# Reading an antibody interface on an ArsR-type domain

The surface this antibody Fv covers is a lysine-rich helix and the loop that follows it, together with parts of nearby strands, loops and helices. It belongs to an HTH ArsR-type domain-containing protein from the Patescibacteria group, and the sequence may be just one domain of it.

Target: MDEKELEKILKAFSNRRRILMLKILKKRNKISMGNMASQIKLSFRSTSKHFSILYTVGIVDREQHGLTMYYSLSSKPSSIISQILSII

Starting Fv: VH: QVQLVQSGAEVKKPGSSVKVSCKTSGGTFNNRVINWVRQAPGQGPEWMGRVNPVIGITNYAQKFQGRITITADKSTSTAYMELSSLTSEDTAIYYCARLSEYSDDYPEEYWGQGTLVTVSS VL: QSVLTQPPSASGTPGQRVTISCSGSSSIKFLMIVNWYQHLPGTAPKLLMSSSSGRASGVPARFSGSKSGTSASLAISGLRSEDEADYYCASDDLSSNDTVFGGGTKLTVL

Predicted structure:
Amino acid sequence: MDEKELEKILKAFSNRRRILMLKILKKRNKISMGNMASQIKLSFRSTSKHFSILYTVGIVDREQHGLTMYYSLSSKPSSIISQILSII
Amino acid sequence: QVQLVQSGAEVKKPGSSVKVSCKTSGGTFNNRVINWVRQAPGQGPEWMGRVNPVIGITNYAQKFQGRITITADKSTSTAYMELSSLTSEDTAIYYCARLSEYSDDYPEEYWGQGTLVTVSS
Amino acid sequence: QSVLTQPPSASGTPGQRVTISCSGSSSIKFLMIVNWYQHLPGTAPKLLMSSSSGRASGVPARFSGSKSGTSASLAISGLRSEDEADYYCASDDLSSNDTVFGGGTKLTVL
Repeated sequence: MDEKELEKILKAFSNRRRILMLKILKKRNKISMGNMASQIKLSFRSTSKHFSILYTVGIVDREQHGLTMYYSLSSKPSSIISQILSII
Repeated sequence: QVQLVQSGAEVKKPGSSVKVSCKTSGGTFNNRVINWVRQAPGQGPEWMGRVNPVIGITNYAQKFQGRITITADKSTSTAYMELSSLTSEDTAIYYCARLSEYSDDYPEEYWGQGTLVTVSS
Repeated sequence: QSVLTQPPSASGTPGQRVTISCSGSSSIKFLMIVNWYQHLPGTAPKLLMSSSSGRASGVPARFSGSKSGTSASLAISGLRSEDEADYYCASDDLSSNDTVFGGGTKLTVL
């Protein structure tokens, strides 16, 4: 893993709202966008932006089910992602 | 139909350990969080910890930190909870439970039948 | 030290409406997903409802829930003798990553 890719991963973790989202995801199989926004008390737009950052680097997976987008922790996280998830 | 089948009842001496198994049958095991909950006689349920069976990530209740280990084996669709340094206060029925895939929108839970662990001298 | 507080008992006569409260401690600042469980001794707890998604499959419509701030309540209308049970709320403590249960409410149907 080159230093540029590692930087993107570390930056994706480096936000208190995203850390809170990941703590919640560690407890759930999947969570909808709306339910996550409600739990962390942010707008749908802000929550969507946080999920996009996590998705882009492979920390979370997403799935459309009906009209609802669901998010979960990645089923195939890189070693560094798995290690950071373990401690948060 | 998803079923969680647990190992049988155990009688243990103080200071020993117990390992309870929880096998998932009839349905998807992958990426399903398994929670462990116990209930002592005359008391309410007490959450002990959880594991994501695919990636092996765990969380333990602070009360049990240091003496609980929760693991999962994807090849057998089985989760395990091991509790060490047992005392009489650990006498309880131990349950595994999992949420349905979309539990936040369609609340549904599956519980094992329970495993009675008795700790006596 | 309990994060979730419930009254230890509640009672009603058949046909009445009964409400069971669940209150978070002063250290709780956020709304949490609150689950309600019905429990009979010797059996696993049964999920009745979640504040995020409503009643569980097979739960009668006479069970309802609400949540406001750090408090939640379970209401049972049209009370029946079969509703006599222990009722527990459960939620997440996001600071510790723990899931916590309330102390429980024993409901008696008179």

All structures and all shifts in binding are computed, and none has been checked by experiment. Numbering runs sequentially along each chain. Antibody residues always carry VH or VL, and residues without a chain label are the target's.

In the starting model, CDR-H3 lies across Arg28 to Ile31 and reaches Glu63, His65 and Tyr70. CDR-H2 covers Ser75, Pro77 and Leu85, while CDR-L3 meets the helix bearing Lys23 and Lys27. Each round mutates the parent, meaning the best design so far.

## Round 1: VH Glu101→Leu

VH Glu101→Leu ranks worse than the parent. This CDR-H3 glutamate forms a salt bridge with Lys30, although it also sits near the negative Glu63. Leucine removes both attraction and repulsion, and the variant cannot be placed reliably. The salt bridge is probably worth more than the repulsion costs.

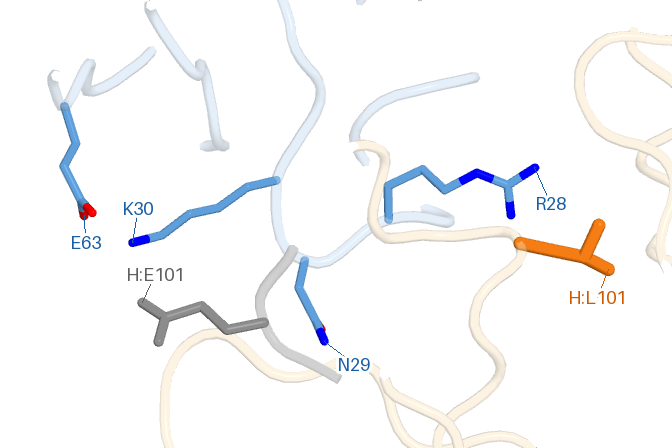
VH Glu101→Leu laid onto the parent's pose, with the old side chain gray, the new one orange, and target Arg28, Asn29, Lys30 and Glu63 blue. The close-ups each come from a single predicted structure, whose polar contacts are dashed; a bond that most other predictions lack is treated as absent in the text.

## Round 2: VH Ile55→Glu

With VH Ile55→Glu, predicted binding is much weaker. The CDR-H2 isoleucine rests against Ser75 and Pro77, whereas the glutamate variant finds no convincing binding mode. Neither target residue offers a countercharge, so partly burying a carboxylate here is likely to be costly.

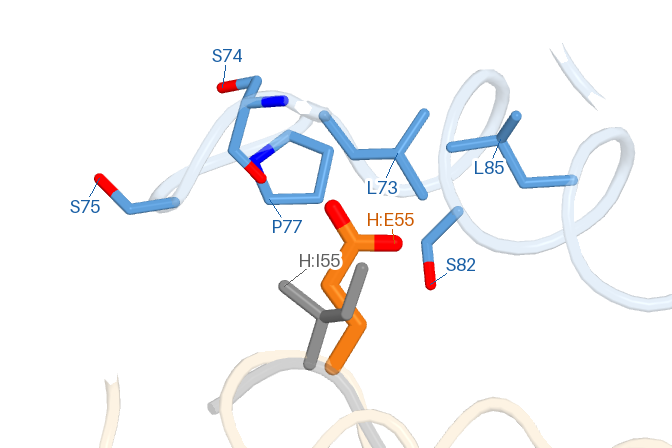
VH Ile55→Glu overlaid on the parent's pose, near target Leu73, Ser75, Pro77 and Leu85.

## Round 3: VH Arg50→Lys + VL Ile33→Leu

VH Arg50→Lys + VL Ile33→Leu is predicted to be very harmful. In the parent, VH Arg50 of CDR-H2 lies against Lys27, and VL Ile33 of CDR-L1 against Arg28 and Gln39. Charge and hydrophobicity are conserved, yet the pose becomes uncertain. Exact shape appears to matter at one or both sites.

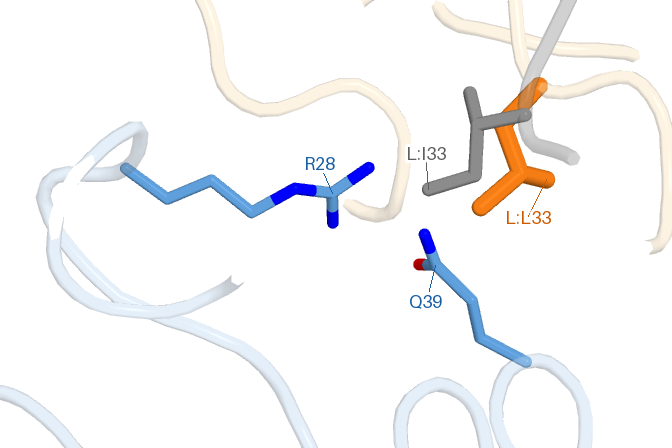
VL Ile33→Leu beside target Arg28 and Gln39.

## Round 4: VH Ile55→Ser + VL Asp98→Gln

The pair VH Ile55→Ser + VL Asp98→Gln ranks far worse. Serine offers less nonpolar surface to Ser75 and Pro77, and glutamine neutralizes a CDR-L3 aspartate that only grazes Lys27. No dependable pose emerges. Lost packing at VH position 55 would agree with round 2, but the VL mutation may contribute.

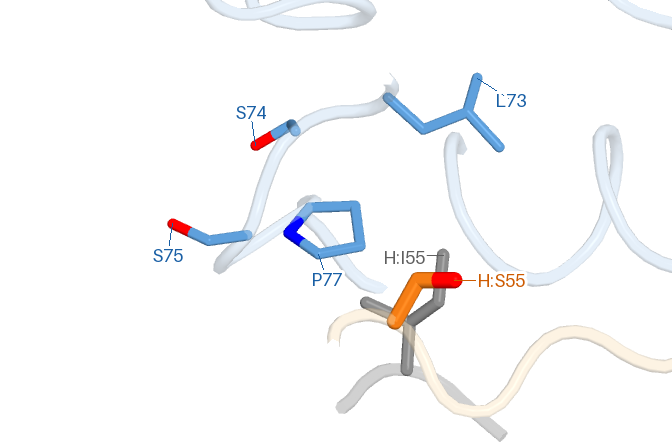
VH Ile55→Ser with target Leu73, Ser74, Ser75 and Pro77.

## Round 5: VH Val33→Ile + VL Phe30→Gly

Predicted binding is much stronger with VH Val33→Ile + VL Phe30→Gly, and both mutations enter the parent. The CDR-H1 isoleucine keeps valine's backbone hydrogen bond to Asn29 and adds packing against Lys27 and Arg28, whose long aliphatic stems suit a nonpolar neighbor. VH Tyr102 also gains packing with Glu63.

In CDR-L1, VL Phe30 only brushes Lys41, and its replacement makes no lasting contact. The isoleucine's extra carbon is the more obvious explanation, but this round cannot separate the two mutations.

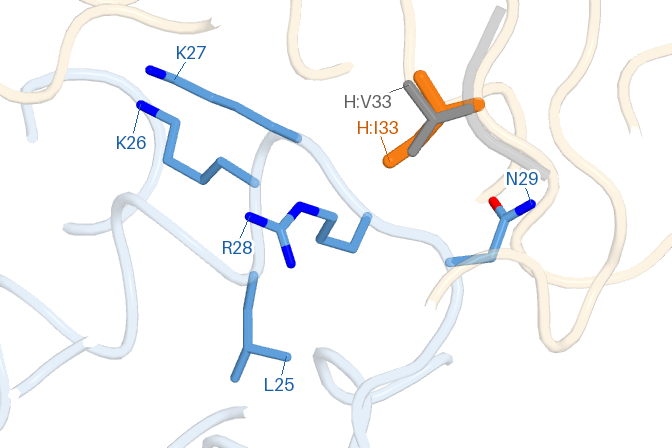
VH Val33→Ile alongside the target stretch from Leu25 to Asn29.

## Round 6: VH Leu99→Val + VH Tyr106→Gly

VH Leu99→Val + VH Tyr106→Gly ranks far worse than the new parent. Valine retains the backbone hydrogen bond to Asn29 and adds packing there and at Arg28, while glycine gives up a marginal contact with Tyr70.

New hydrogen bonds appear elsewhere, but VH Ser100 loses its backbone bond to Asn29 and VH Glu101 its salt bridge to Lys30. I suspect that changing both flanks of CDR-H3 shifts the residues between them.

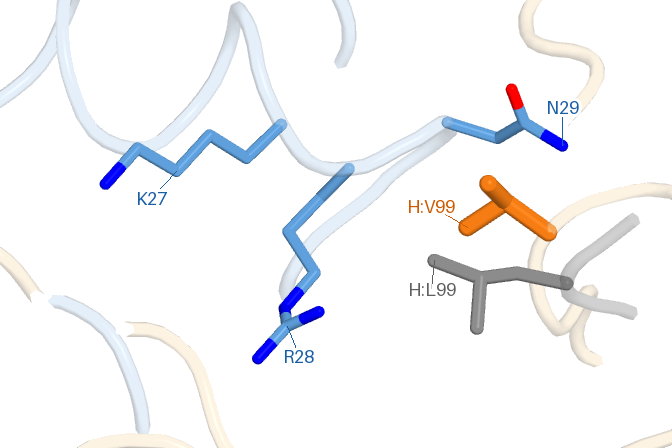
VH Leu99→Val next to target Lys27, Arg28 and Asn29.

## Round 7: VL Asp92→Asn

On its own, VL Asp92→Asn is predicted to be very harmful. The CDR-L3 aspartate sits against Lys27, and with asparagine the complex is no longer well defined. The two side chains are nearly the same size, which points to the negative charge as what this basic patch favors.

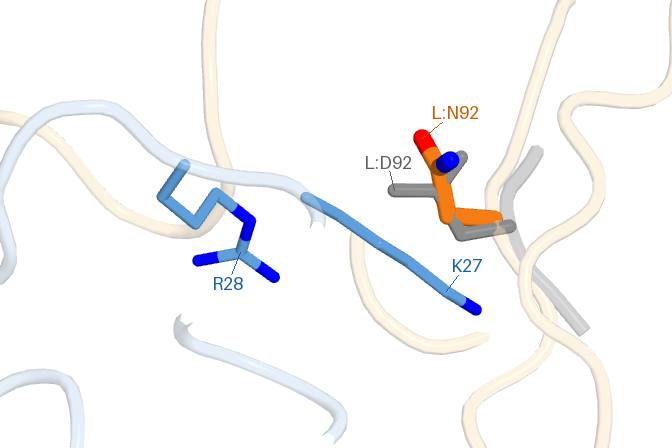
VL Asp92→Asn superposed on the parent's pose, with target Lys27 and Arg28.

## Round 8: VH Glu101→Tyr

VH Glu101→Tyr makes predicted binding much weaker. The packing and salt bridge with Lys30 disappear, and tyrosine merely skims Lys27 and Arg28. VH Arg32 gains contact with Asn29, but VH Ser100 loses its hydrogen bond there. As with leucine, a neutral side chain seems a poor substitute for the acid.

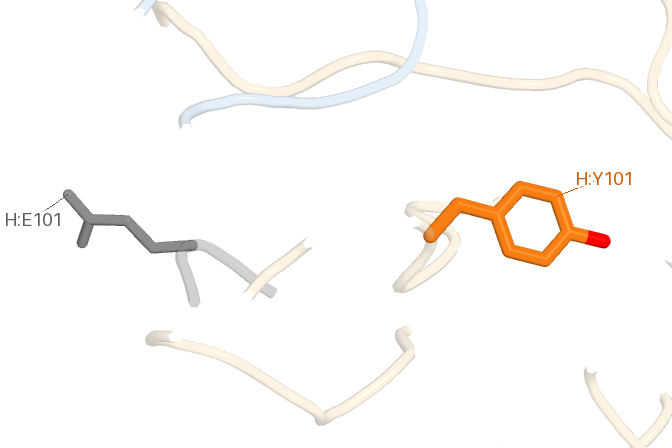
VH Glu101→Tyr with the parent laid onto the new pose and no target residue close enough to draw.

## Round 9: VH Ile33→Tyr + VH Tyr102→Phe

Together, VH Ile33→Tyr + VH Tyr102→Phe rank far worse. The first puts a bulky ring where isoleucine fits against Lys27 and Arg28. The second removes the hydroxyl with which VH Tyr102 can hydrogen-bond to Glu63. Crowding or the missing bond could be responsible, but there is no trustworthy pose to settle it.

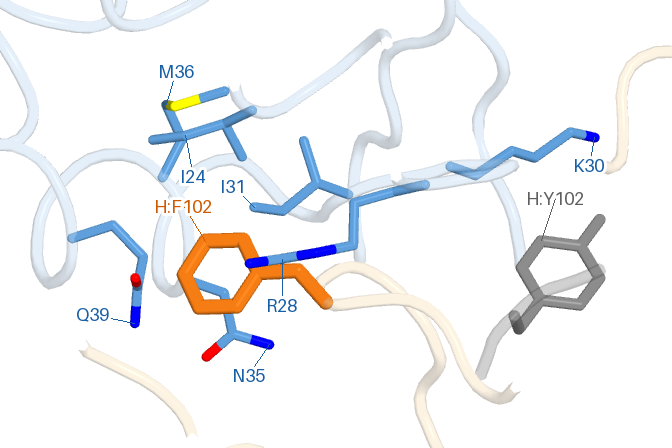
VH Tyr102→Phe laid onto the parent's pose, with target residues including Arg28, Lys30, Ile31 and Asn35.

## Round 10: VH Ile55→Glu

VH Ile55→Glu, now made in the round 5 parent, again gives much weaker predicted binding. Packing against Ser75 and Pro77 gives way to an unresolved pose. The gains elsewhere apparently do not make a charge tolerable here.

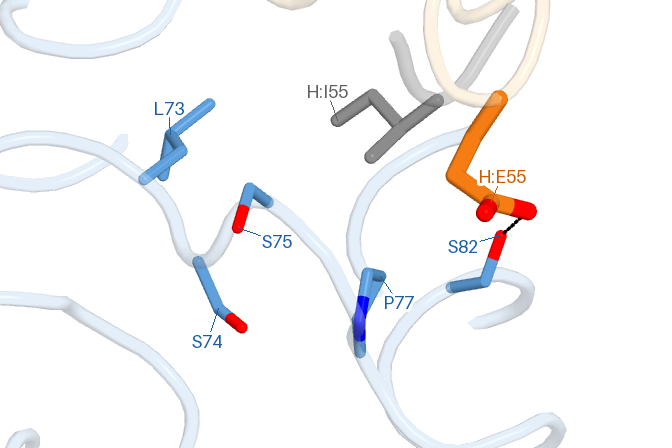
VH Ile55→Glu among target Leu73, Ser74, Ser75, Pro77 and Ser82.

## Round 11: VH Asn59→Asp + VH Tyr102→Gln

VH Asn59→Asp + VH Tyr102→Gln is predicted to be harmful. In CDR-H2, aspartate turns a glancing contact with Lys26 into a salt bridge. Glutamine, however, hardly reaches Lys30, whereas tyrosine lies against Lys30, His65 and Tyr70 and bonds to Glu63. Neighboring VH Glu101 loses its salt bridge too. These CDR-H3 losses seem to outweigh the new ion pair.

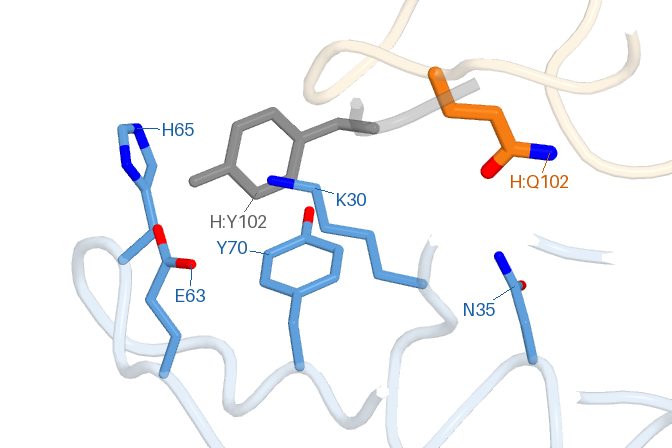
VH Tyr102→Gln with target Lys30, Asn35, Glu63, His65 and Tyr70.

## Round 12: VH Arg32→Thr + VH Ile33→Ser

Predicted binding is weaker after VH Arg32→Thr + VH Ile33→Ser. At VH position 32, either residue makes only faint contact with Asn29. Serine finds a hydrogen bond to the Lys26 backbone, but lacks isoleucine's bond to Asn29 and its packing with Lys27 and Arg28. VL Leu94 also leaves Leu20. One new polar contact probably cannot repay those losses.

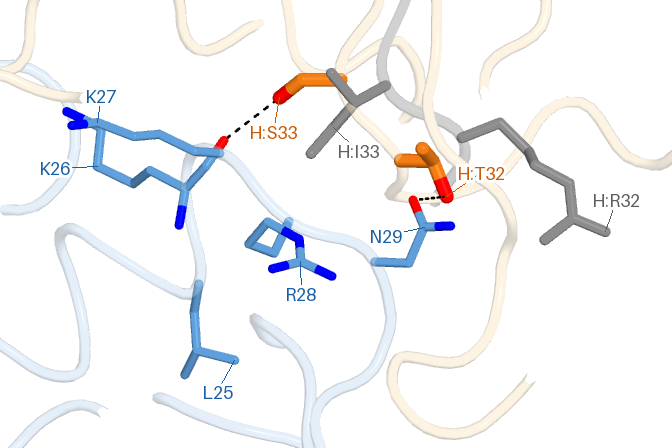
VH Arg32→Thr + VH Ile33→Ser beside target Leu25 through Asn29.

## Round 13: VH Ile33→Asp + VH Ser100→Leu

VH Ile33→Asp + VH Ser100→Leu ranks far worse. Both parent residues make backbone hydrogen bonds to Asn29, and the variant has no reliable placement. An acid near Lys27 and Arg28 looks sensible, but it sacrifices nonpolar surface, and leucine may crowd CDR-H3. Either could account for the drop.

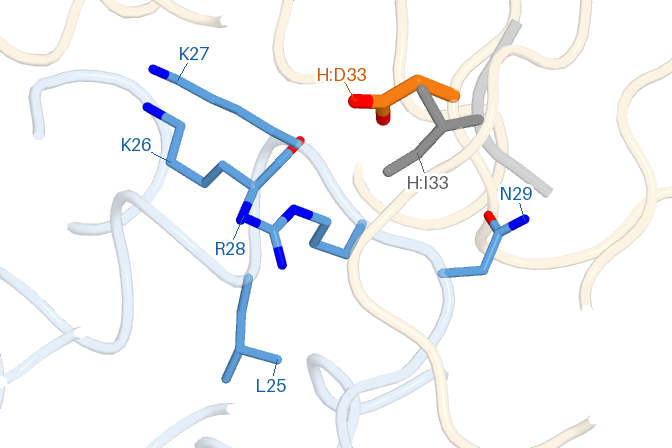
VH Ile33→Asp overlaid on the parent's pose, with target Leu25 through Asn29.

## Round 14: VH Asn52→Arg + VL Asp93→Gln

VH Asn52→Arg + VL Asp93→Gln is predicted to be helpful, and both are carried forward. The CDR-H2 asparagine has no persistent contact, whereas arginine is long enough to lie against Leu73 and hydrogen-bond to the backbone of Leu25 and Arg28. Backbone carbonyls can accept such bonds even on a basic surface. In CDR-L3, glutamine keeps the existing backbone bond to Lys27.

Nearby, VH Asn31 replaces VH Val54 against Ser75, and VH Arg32 settles on Asn29, close to the like-charged Lys30. The new arginine looks the likelier contributor, though it is not tested alone.

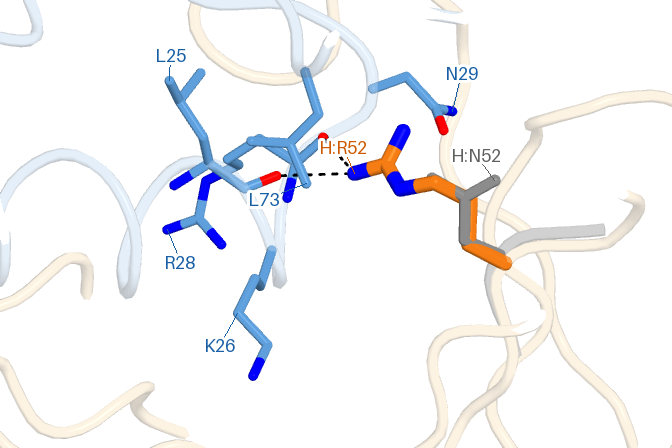
VH Asn52→Arg with target Leu25, Lys26, Arg28, Asn29 and Leu73.

## Round 15: VH Arg32→Lys + VH Tyr102→Ile

With VH Arg32→Lys + VH Tyr102→Ile, the design ranks far worse. Lysine keeps only a trace of the packing against Asn29. Isoleucine loses tyrosine's hydrogen bonds to Lys30 and Glu63 and scarcely meets Lys30 or Tyr70, while VH Asp105 lets go of Asn35 and Tyr70. This suggests that the tyrosine helps seat its whole loop.

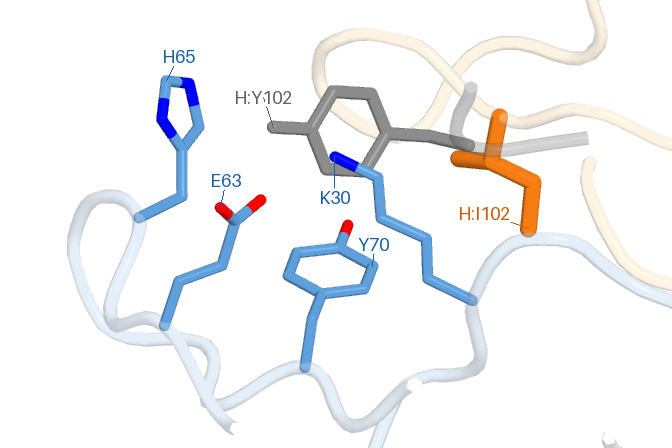
VH Tyr102→Ile near target Lys30, Glu63, His65 and Tyr70.

## Round 16: VL Leu31→Lys

VL Leu31→Lys gives stronger predicted binding and joins the parent. The CDR-L1 leucine has no stable partner, while lysine lies against Lys41. Two lysines are an odd match, so that contact alone hardly explains the result.

The benefit may be indirect: VL Asp92 gains a salt bridge to Lys27, VL Leu94 meets Gln39, and VH Asp104 packs against Asn35, although VH Tyr102 loses its hydrogen bond to Lys30.

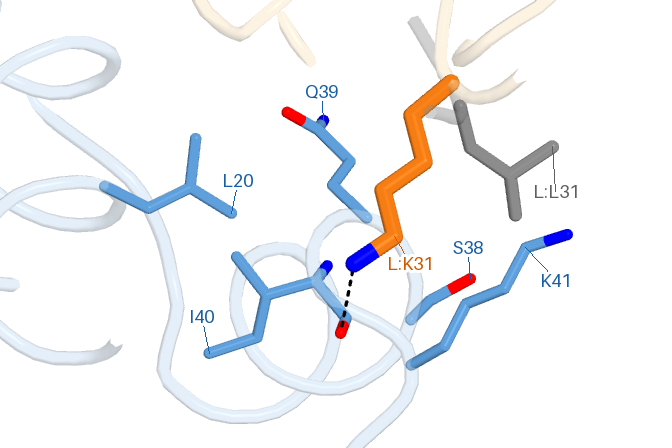
VL Leu31→Lys with target Leu20 and Ser38 through Lys41.

## Round 17: VH Ile33→Ala

VH Ile33→Ala is predicted to be very harmful. Alanine removes most of the side chain that lies against Lys27 and Arg28, and no credible pose remains. This single mutation isolates the position and supports the idea that it needs enough nonpolar bulk to reach those residues.

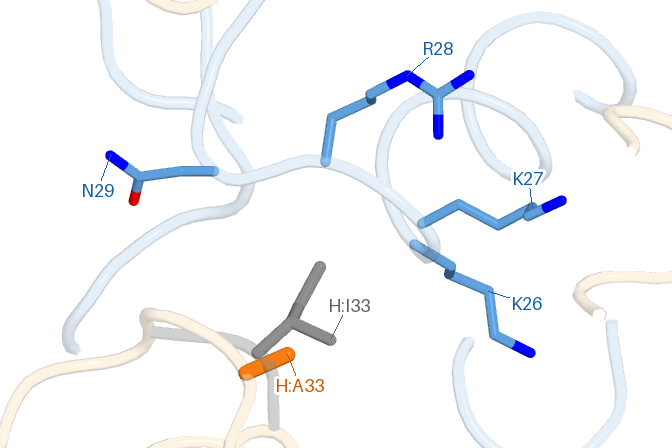
VH Ile33→Ala beside target Lys26, Lys27, Arg28 and Asn29.

## The resulting design

The best design is the round 16 variant, carrying VH Val33→Ile + VH Asn52→Arg + VL Phe30→Gly + VL Leu31→Lys + VL Asp93→Gln. It ranks far better than the starting Fv, and its interface is modelled with confidence.

Final Fv: VH: QVQLVQSGAEVKKPGSSVKVSCKTSGGTFNNRIINWVRQAPGQGPEWMGRVRPVIGITNYAQKFQGRITITADKSTSTAYMELSSLTSEDTAIYYCARLSEYSDDYPEEYWGQGTLVTVSS VL: QSVLTQPPSASGTPGQRVTISCSGSSSIKGKMIVNWYQHLPGTAPKLLMSSSSGRASGVPARFSGSKSGTSASLAISGLRSEDEADYYCASDQLSSNDTVFGGGTKLTVL

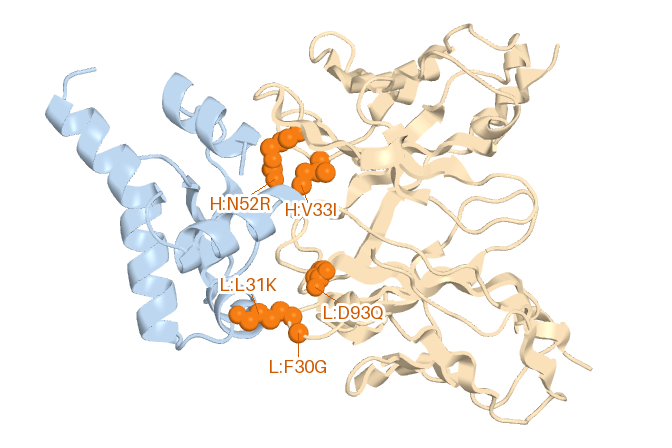
The whole final complex, with the target pale blue, the Fv pale orange, and side chains that differ from the start as orange spheres.

## What this target wants from a binder

The predictions favor a binder centered on Lys27 to Lys30 that serves both the charged tips and the nonpolar stems of that stretch. Acids meet the tips: VL Asp92 pairs with Lys27 and Arg28, VH Asp104 with Arg28, and VH Glu101 with Lys30. A branched hydrophobic residue, VH Ile33, covers the stems of Lys27 and Arg28, and joins VH Leu99 and VH Ser100 in backbone hydrogen bonds to Asn29.

Around that center, the models favor isoleucine at VH position 55, against Ser75 and Pro77. They also appear to favor tyrosine's ring and hydroxyl at VH position 102 and a long hydrogen-bond donor at VH position 52, although both sites change only alongside other mutations. Lysine is preferred to leucine at VL position 31.

The predictions argue against neutralizing VL Asp92 or VH Glu101, putting an acid at VH position 55, or shrinking VH Ile33. Paired mutations also caution against polar or aromatic residues at VH position 33, altered CDR-H3 flanks, and even conservative swaps at VH Arg50 and VL Ile33. Here, a new salt bridge or hydrogen bond is not expected to make up for unseating the central contacts.